A nanobody against a bacterial tRNA adenosine deaminase

The surface this nanobody covers is a patchwork of short helical stretches, neighbouring loops and the very end of the target chain, with charged side chains scattered among hydrophobic ones. It belongs to the tRNA(adenine(34)) deaminase of a gammaproteobacterium. All the structures and effects described here come from modelling, so they are plausible predictions that no experiment has checked.

The target sequence: MNHNDYMQIALDELHAGVKSGLNPVGSIIVRHKDGEIIGRGRNLVPIHNDPTAHAEVIAIRQACDHSGMPKLTDCTLYTTLEPCPMCCWAILTAGIEQLVLGARLTVIKKVNYGDYTVENLVAMTNANITITTGIREEECARLRSAWELR

The starting nanobody: QVQLVESGGGLVQAGGSLRLSCAASGRTSSIYRMAWFRQAPGKEREFVAAVARSGSEEYADSVKGRFTISRDNAKNTVFLQMNSLKPEDTAVYYCAAITDDDDNPFGDDIYYWGQGTQVTVSS

Here is the predicted structure of the unmutated complex.
Amino acid sequence: MNHNDYMQIALDELHAGVKSGLNPVGSIIVRHKDGEIIGRGRNLVPIHNDPTAHAEVIAIRQACDHSGMPKLTDCTLYTTLEPCPMCCWAILTAGIEQLVLGARLTVIKKVNYGDYTVENLVAMTNANITITTGIREEECARLRSAWELR
Amino acid sequence: QVQLVESGGGLVQAGGSLRLSCAASGRTSSIYRMAWFRQAPGKEREFVAAVARSGSEEYADSVKGRFTISRDNAKNTVFLQMNSLKPEDTAVYYCAAITDDDDNPFGDDIYYWGQGTQVTVSS
């Protein structure tokens, strides 16, 4: 499976979340050795009453439970939206080596993380992580932007 | 702060109807979406219906065609009309207000919850 195929699976999580009235972000974690999806996540903040229950964090928790280890060094995280600073740091803490993202936070007018980008935060560290952008970007951006209607 | 008070729960026979109400008070100008969630014993809380400030409505598949959400703009009150009730609808129903908190620069929505109202549907 290629990046577009894995991003579709992250989009399936996004769609399931929207159908349940949840923020449209989906994430998965893929183990490199066999291409197995070992973590899946969607925003569960209102379900868990947990402000940290973002799609990326949920996927990380599931992947670590699956592997029995608090490290995900030979894994790729796919997410439909650029991780916020909290989720980016969680990705680094988990030791994830590759991040593939769809849409950027700039498509959300209400988000105010200042000049933050995932690249800026990573650059503050010596983390060895590869960031791939633009995978299904237009689709991911459209789905997220539609949610911001009031 | 936003405070929510639910009312209208109770015991009803299958096929019957109930109307839930949720009155919001406090800093209600920041509320852009109101929703109903429900939680049955031993299950996770699940989405039921929502109405945005724009008037846009959303429903869980399990309640479409049977439940209607509506809003009284003058009273900051949201309603859930529940028709054709089934035993599977038995749960505590929670009102939620979703706010755009200008004091939170990190972008996450803030949810305020009511205390819940019990709905029991007997066969």

Residues are numbered sequentially along each chain, with no antibody numbering scheme. At the outset, the binder's framework residues F37, F47 and W113 rest on the target's I47, S20–G21 and P46, while CDR1 reaches W147 and R150, and CDR3 reaches K110 and Y113. Each variant is made from, and compared with, the parent sequence, meaning the best design so far. Replacements always refer to the binder.

What happens when P105→L and Y111→T are made together in CDR3? The variant is predicted to bind far worse. In the parent, P105 grazes the target's N112 and Y113, and Y111 lies against its P46; afterwards, no reliable binding arrangement emerges. Losing the proline may loosen the loop, and threonine offers less surface than tyrosine, but the two effects cannot be separated.

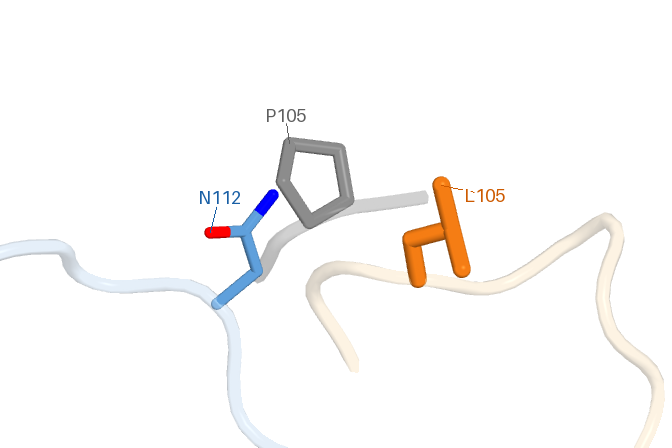
P105→L beside the target's N112, with the old side chain in gray, the new one in orange and target residues in blue. The close-ups each come from a single predicted structure, whose polar contacts are dashed; the discussion ignores those that don't recur across predictions.

How does F106→M, also in CDR3, fare? It is predicted to be tolerated. Methionine, like phenylalanine, leans on the target's Y113, and the backbone hydrogen bond to that residue survives. A flexible hydrophobic side chain apparently serves as well as a ring here. The parent keeps F106.

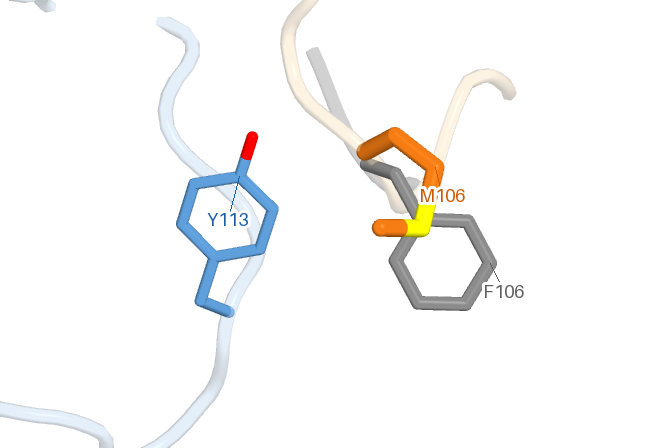
F106→M with the target's Y113.

What does Y32→L do in CDR1? Predicted binding is about unchanged. Tyrosine lies against the target's R150, whereas leucine only brushes it, and the binder's F106 loses its backbone hydrogen bond to Y113. Neither loss seems to matter much, and Y32 stays.

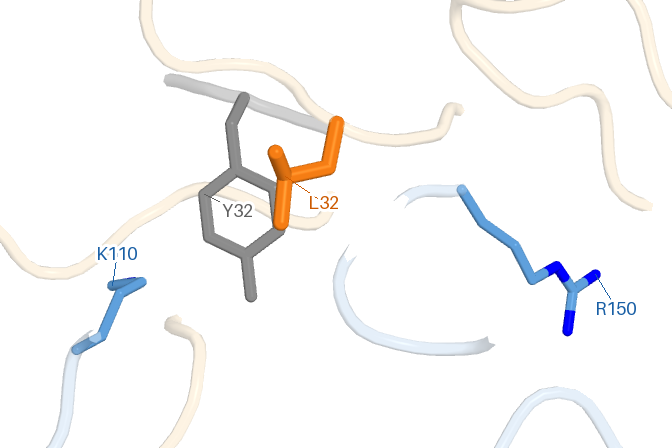
Y32→L with the target's K110 and R150.

And Y32→W, at the same position? This too scores level with the parent. Tryptophan keeps the contact with the target's R150 and extends to W147. Since both less and more contact leave the prediction unmoved, this position seems permissive. The starting design remains the parent.

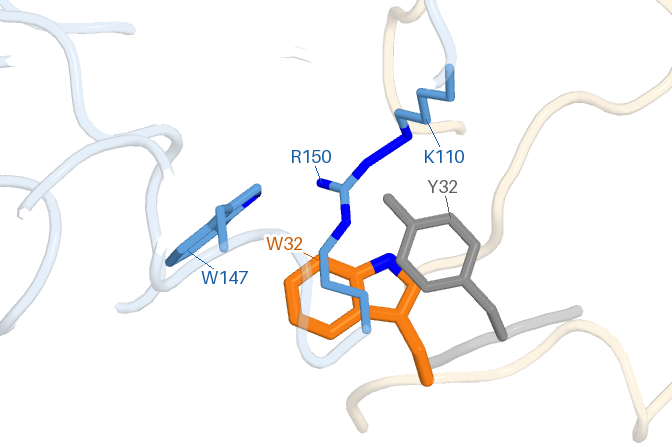
Y32→W with the target's K110, W147 and R150.

What is the effect of G107→A in CDR3? The variant is a better predicted binder and becomes the parent sequence. Glycine makes no lasting contact, and alanine only just reaches the target's V111. The larger changes lie elsewhere: in the framework, F37 gains contact with the target's P46, while E44 settles against I47 and hydrogen-bonds to H48. Meanwhile, the binder's F106 side chain leaves Y113, and D108 loses its hydrogen bond to H54. Alanine restricts the backbone more than glycine does, so it may help by steadying the loop.

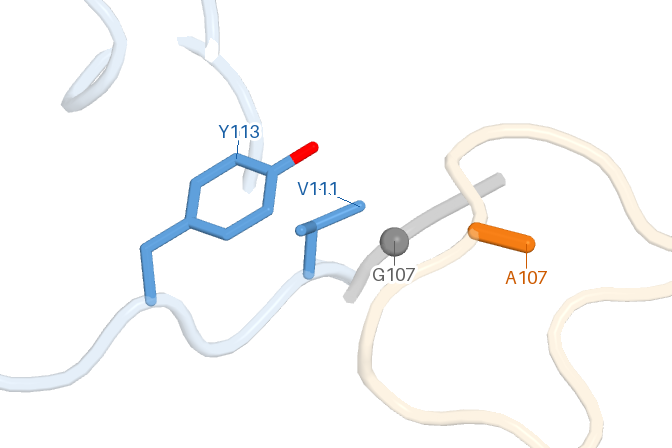
G107→A with the target's V111 and Y113.

How does CDR2 respond to S54→K? The predicted effect is neutral. Serine has no persistent partner in this parent, while lysine lies along the target's R150. Both lysine and arginine are positive, so repulsion may cancel what the added contact offers. S54 is retained.

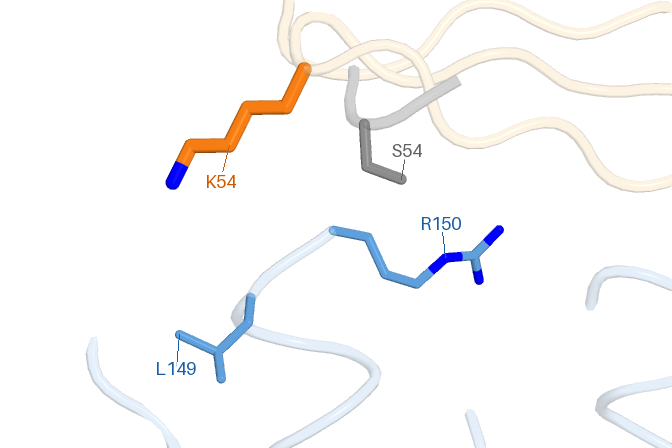
S54→K with the target's L149 and R150.

What comes of D108→E in CDR3? It makes no clear predicted difference. Either acid hydrogen-bonds to the target's N23, rests on V111 and forms a salt bridge with R144. Glutamate also avoids aspartate's close approach to the negative E148, without evident benefit. The site seems to accept either length of acid, and D108 stays.

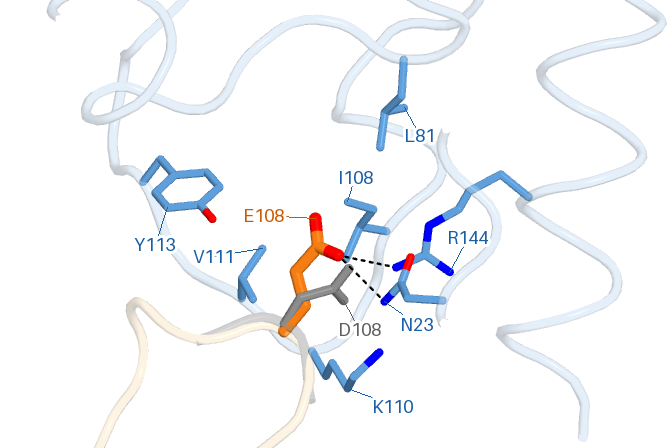
D108→E among target residues including N23, V111 and R144.

What about D100→F, earlier in CDR3? This is predicted to be severely damaging and is dropped. Aspartate sits against the target's K110, with which it forms a salt bridge in the starting design. With phenylalanine, the model cannot place the nanobody with any certainty. The lost negative charge, the added bulk or a reshaped loop could each be responsible.

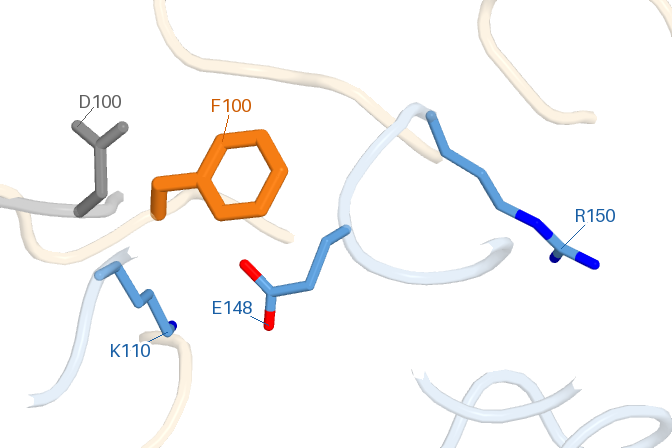
D100→F with the target's K110, E148 and R150.

How does Y59→Q in CDR2 compare? It scores about the same as the parent, which is kept. Tyrosine makes only glancing contact with the target's K19, and glutamine has no regular partner. There is probably little to lose at this edge of the interface.

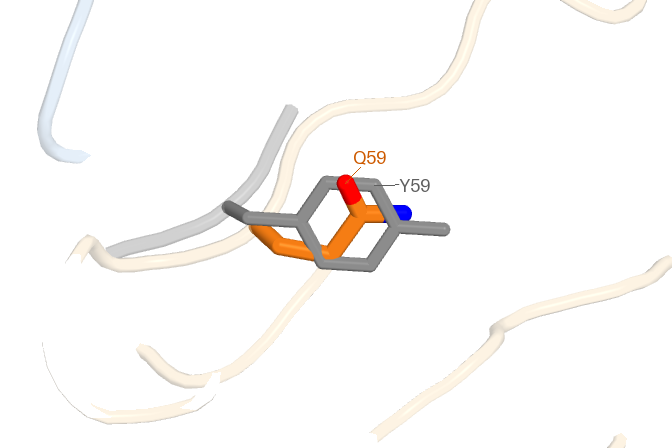
Y59→Q, with no target residue near enough to be drawn.

What does D100→W bring? The variant is a far poorer predicted binder. Aspartate's contact with the target's K110 again gives way to a complex with no dependable arrangement. Phenylalanine and tryptophan are both large and uncharged, so the results suggest that the small acid suits this spot, without showing whether size or charge matters more. D100 remains.

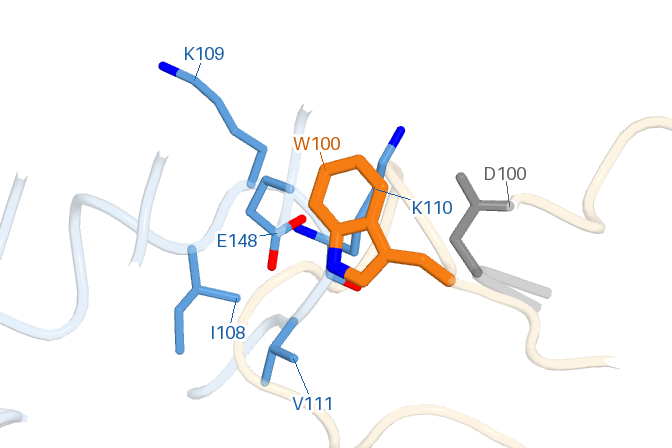
D100→W laid onto the earlier design's pose, with target residues including K110, V111 and E148.

What follows from E58→D in CDR2 combined with D109→E in CDR3? The pair is predicted to be advantageous, and both replacements enter the parent sequence. At position 58, glutamate only skims the target's V18, whereas the shorter aspartate forms a salt bridge with R150. At 109, the longer glutamate keeps the hydrogen bond to the target's N23, nestles against that residue and adds a hydrogen bond to W147. Each acid seems to reach its partners better, though neither can be credited alone.

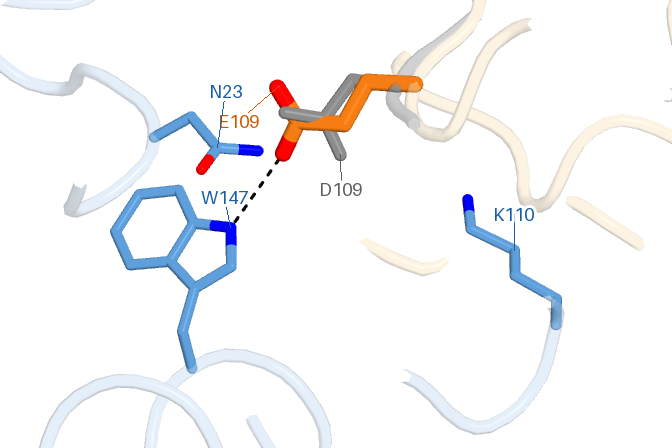
D109→E with the target's N23, K110 and W147.

What happens when E109→R reverses that charge? The predicted effect is strongly negative, so E109 stays. Arginine gives up glutamate's hydrogen bonds to the target's N23 and W147. Instead, it lies on W147, bonds to the backbone of W147 and E148, and forms a salt bridge with E148. These look attractive, but the nanobody shifts, and its F37 loses P46 while its E44 loses I47 and H48. The new local contacts seem to come at the expense of the overall fit.

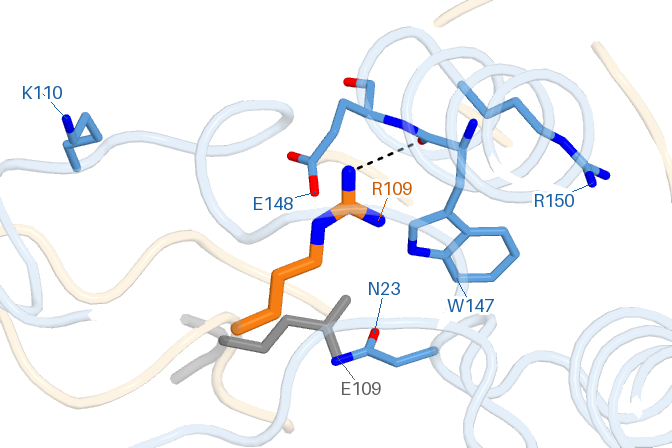
E109→R with the target's N23, K110, W147, E148 and R150.

Where does S56→W in CDR2 leave the design? Predicted binding is much as before. Serine's hydrogen bond to the target's R150 is exchanged for ring contact with the same residue. The binder's S54 also loses touch with R150, and D61 loses its salt bridge with K19. Gains and losses appear to balance, and the parent keeps S56.

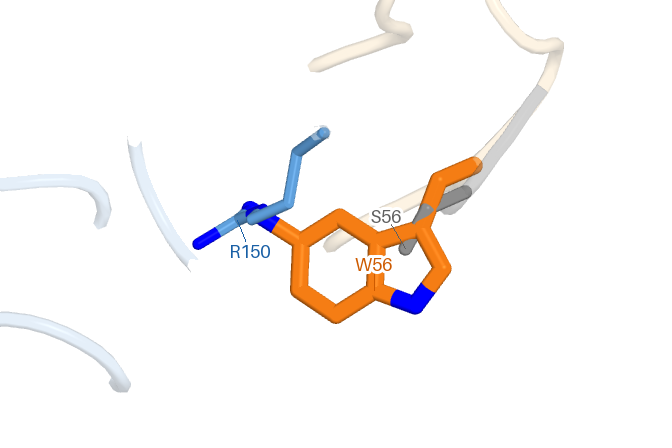
S56→W with the target's R150.

And A52→W, nearby in CDR2? This variant is predicted to bind better and takes over as the parent sequence. Alanine touches only the target's R150, while tryptophan covers both R150 and W147. A broad aromatic face is well suited to an arginine and to another ring, which probably explains the gain. The binder's S54 loses contact with R150, but its R33 is also no longer close to that like charge, which may help.

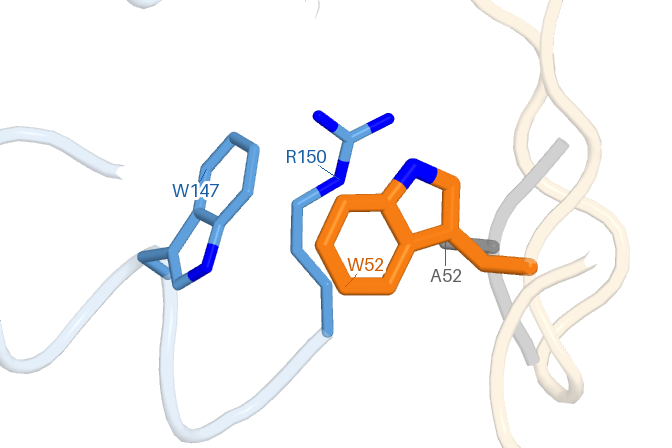
A52→W with the target's W147 and R150.

What does W52→G do to this new parent? The variant scores below it, and W52 is kept. Glycine loses the target's W147 and hardly reaches R150. The binder's R53 and S54 gain backbone hydrogen bonds to R150, and S54 rests on it again, while S56 loses its hydrogen bond. This rearrangement does not appear to make up for the missing ring.

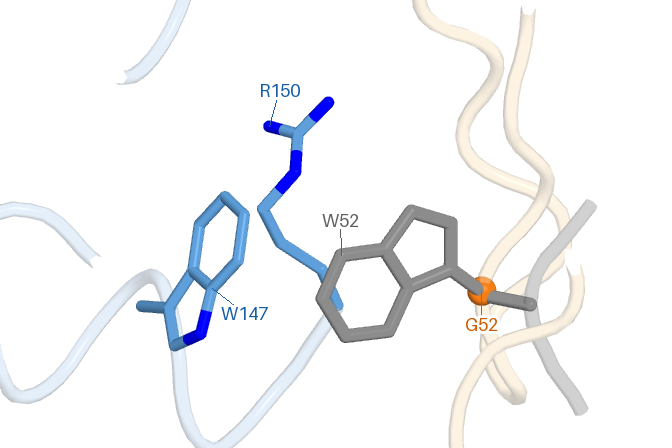
W52→G with the target's W147 and R150.

How do S56→Y in CDR2 and Y111→D in CDR3 fare together? The variant is predicted to bind worse and is set aside. At 56, ring contact replaces the hydrogen bond to the target's R150. At 111, aspartate abandons P46 for a salt bridge with K110. The binder's T99 and I110 pick up contacts with K110 and P46, respectively, but Y32 loses K110, F37 loses I47, and R33 loses its hydrogen bond to the G21 backbone. Because tryptophan is tolerated at 56 in an earlier parent, Y111→D is the likelier cause, though that is not established.

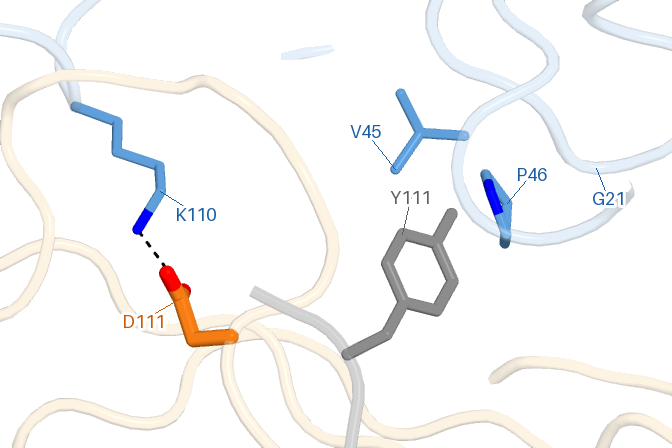
Y111→D with the target's G21, V45, P46 and K110.

What if Y111→D is paired with D58→P in CDR2? The combination is predicted to be highly damaging, and the parent stands. Neither new residue holds on to the target, so the salt bridge to R150 and the ring contact with P46 both vanish. Despite some new contacts elsewhere, hydrogen bonds from the binder's R33, F106 and D108 to the target's G21, Y113 and N23 are lost too. Proline may also distort the backbone, and the blame cannot be divided.

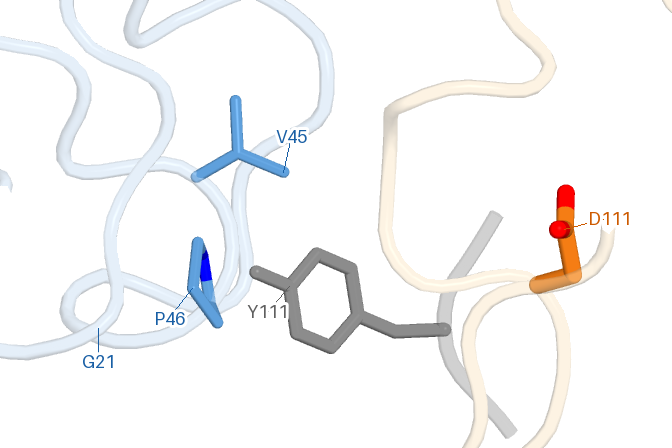
Y111→D, in the variant carrying D58→P, with the target's G21, V45 and P46.

The best design overall carries A52→W, E58→D, G107→A and D109→E. It is predicted to bind far better than the starting nanobody, with a confidently modelled interface.

Its sequence: QVQLVESGGGLVQAGGSLRLSCAASGRTSSIYRMAWFRQAPGKEREFVAAVWRSGSEDYADSVKGRFTISRDNAKNTVFLQMNSLKPEDTAVYYCAAITDDDDNPFADEIYYWGQGTQVTVSS

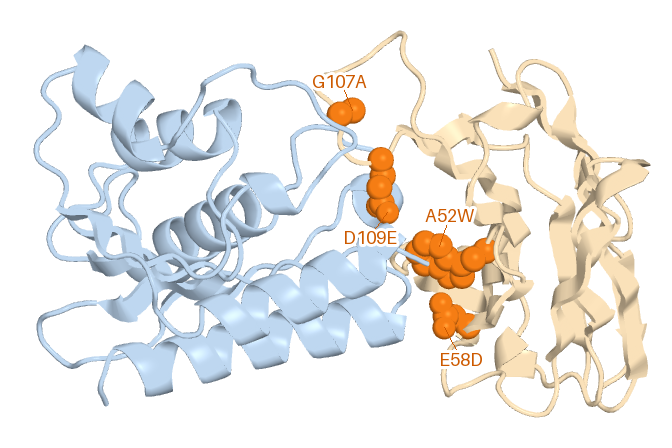
The whole final complex, with the target in pale blue, the binder in pale orange and the side chains that differ from the start as orange spheres.

For this target, the predictions favor a large aromatic residue at binder position 52, spanning the target's W147 and R150. They also favor acids in CDR3: D100 beside K110, aspartate or glutamate at 108 facing N23 and R144, and E109 reaching N23 and W147. D58 adds a salt bridge to R150, although its benefit and that of E109 are only seen jointly. Alanine is preferred to glycine at 107.

The rest of the modelled interface relies on the binder's F37, Y111 and W113 around the target's P46, with F37 and E44 against I47, E44 bonding to H48, and F47 on S20–G21. The framework residues are never varied, so their importance is inferred from contacts. Positions 32, 54, 56, 59 and 106 tolerate the single replacements tried.

The predictions argue against large aromatics at 100, arginine at 109 and glycine at 52. They also counsel caution with proline at 58, with replacing P105, and with swapping Y111 for a small polar residue, though each of these is only tried alongside another change. Throughout, a new salt bridge or hydrogen bond is no guarantee of better predicted binding if the rest of the interface loses its fit.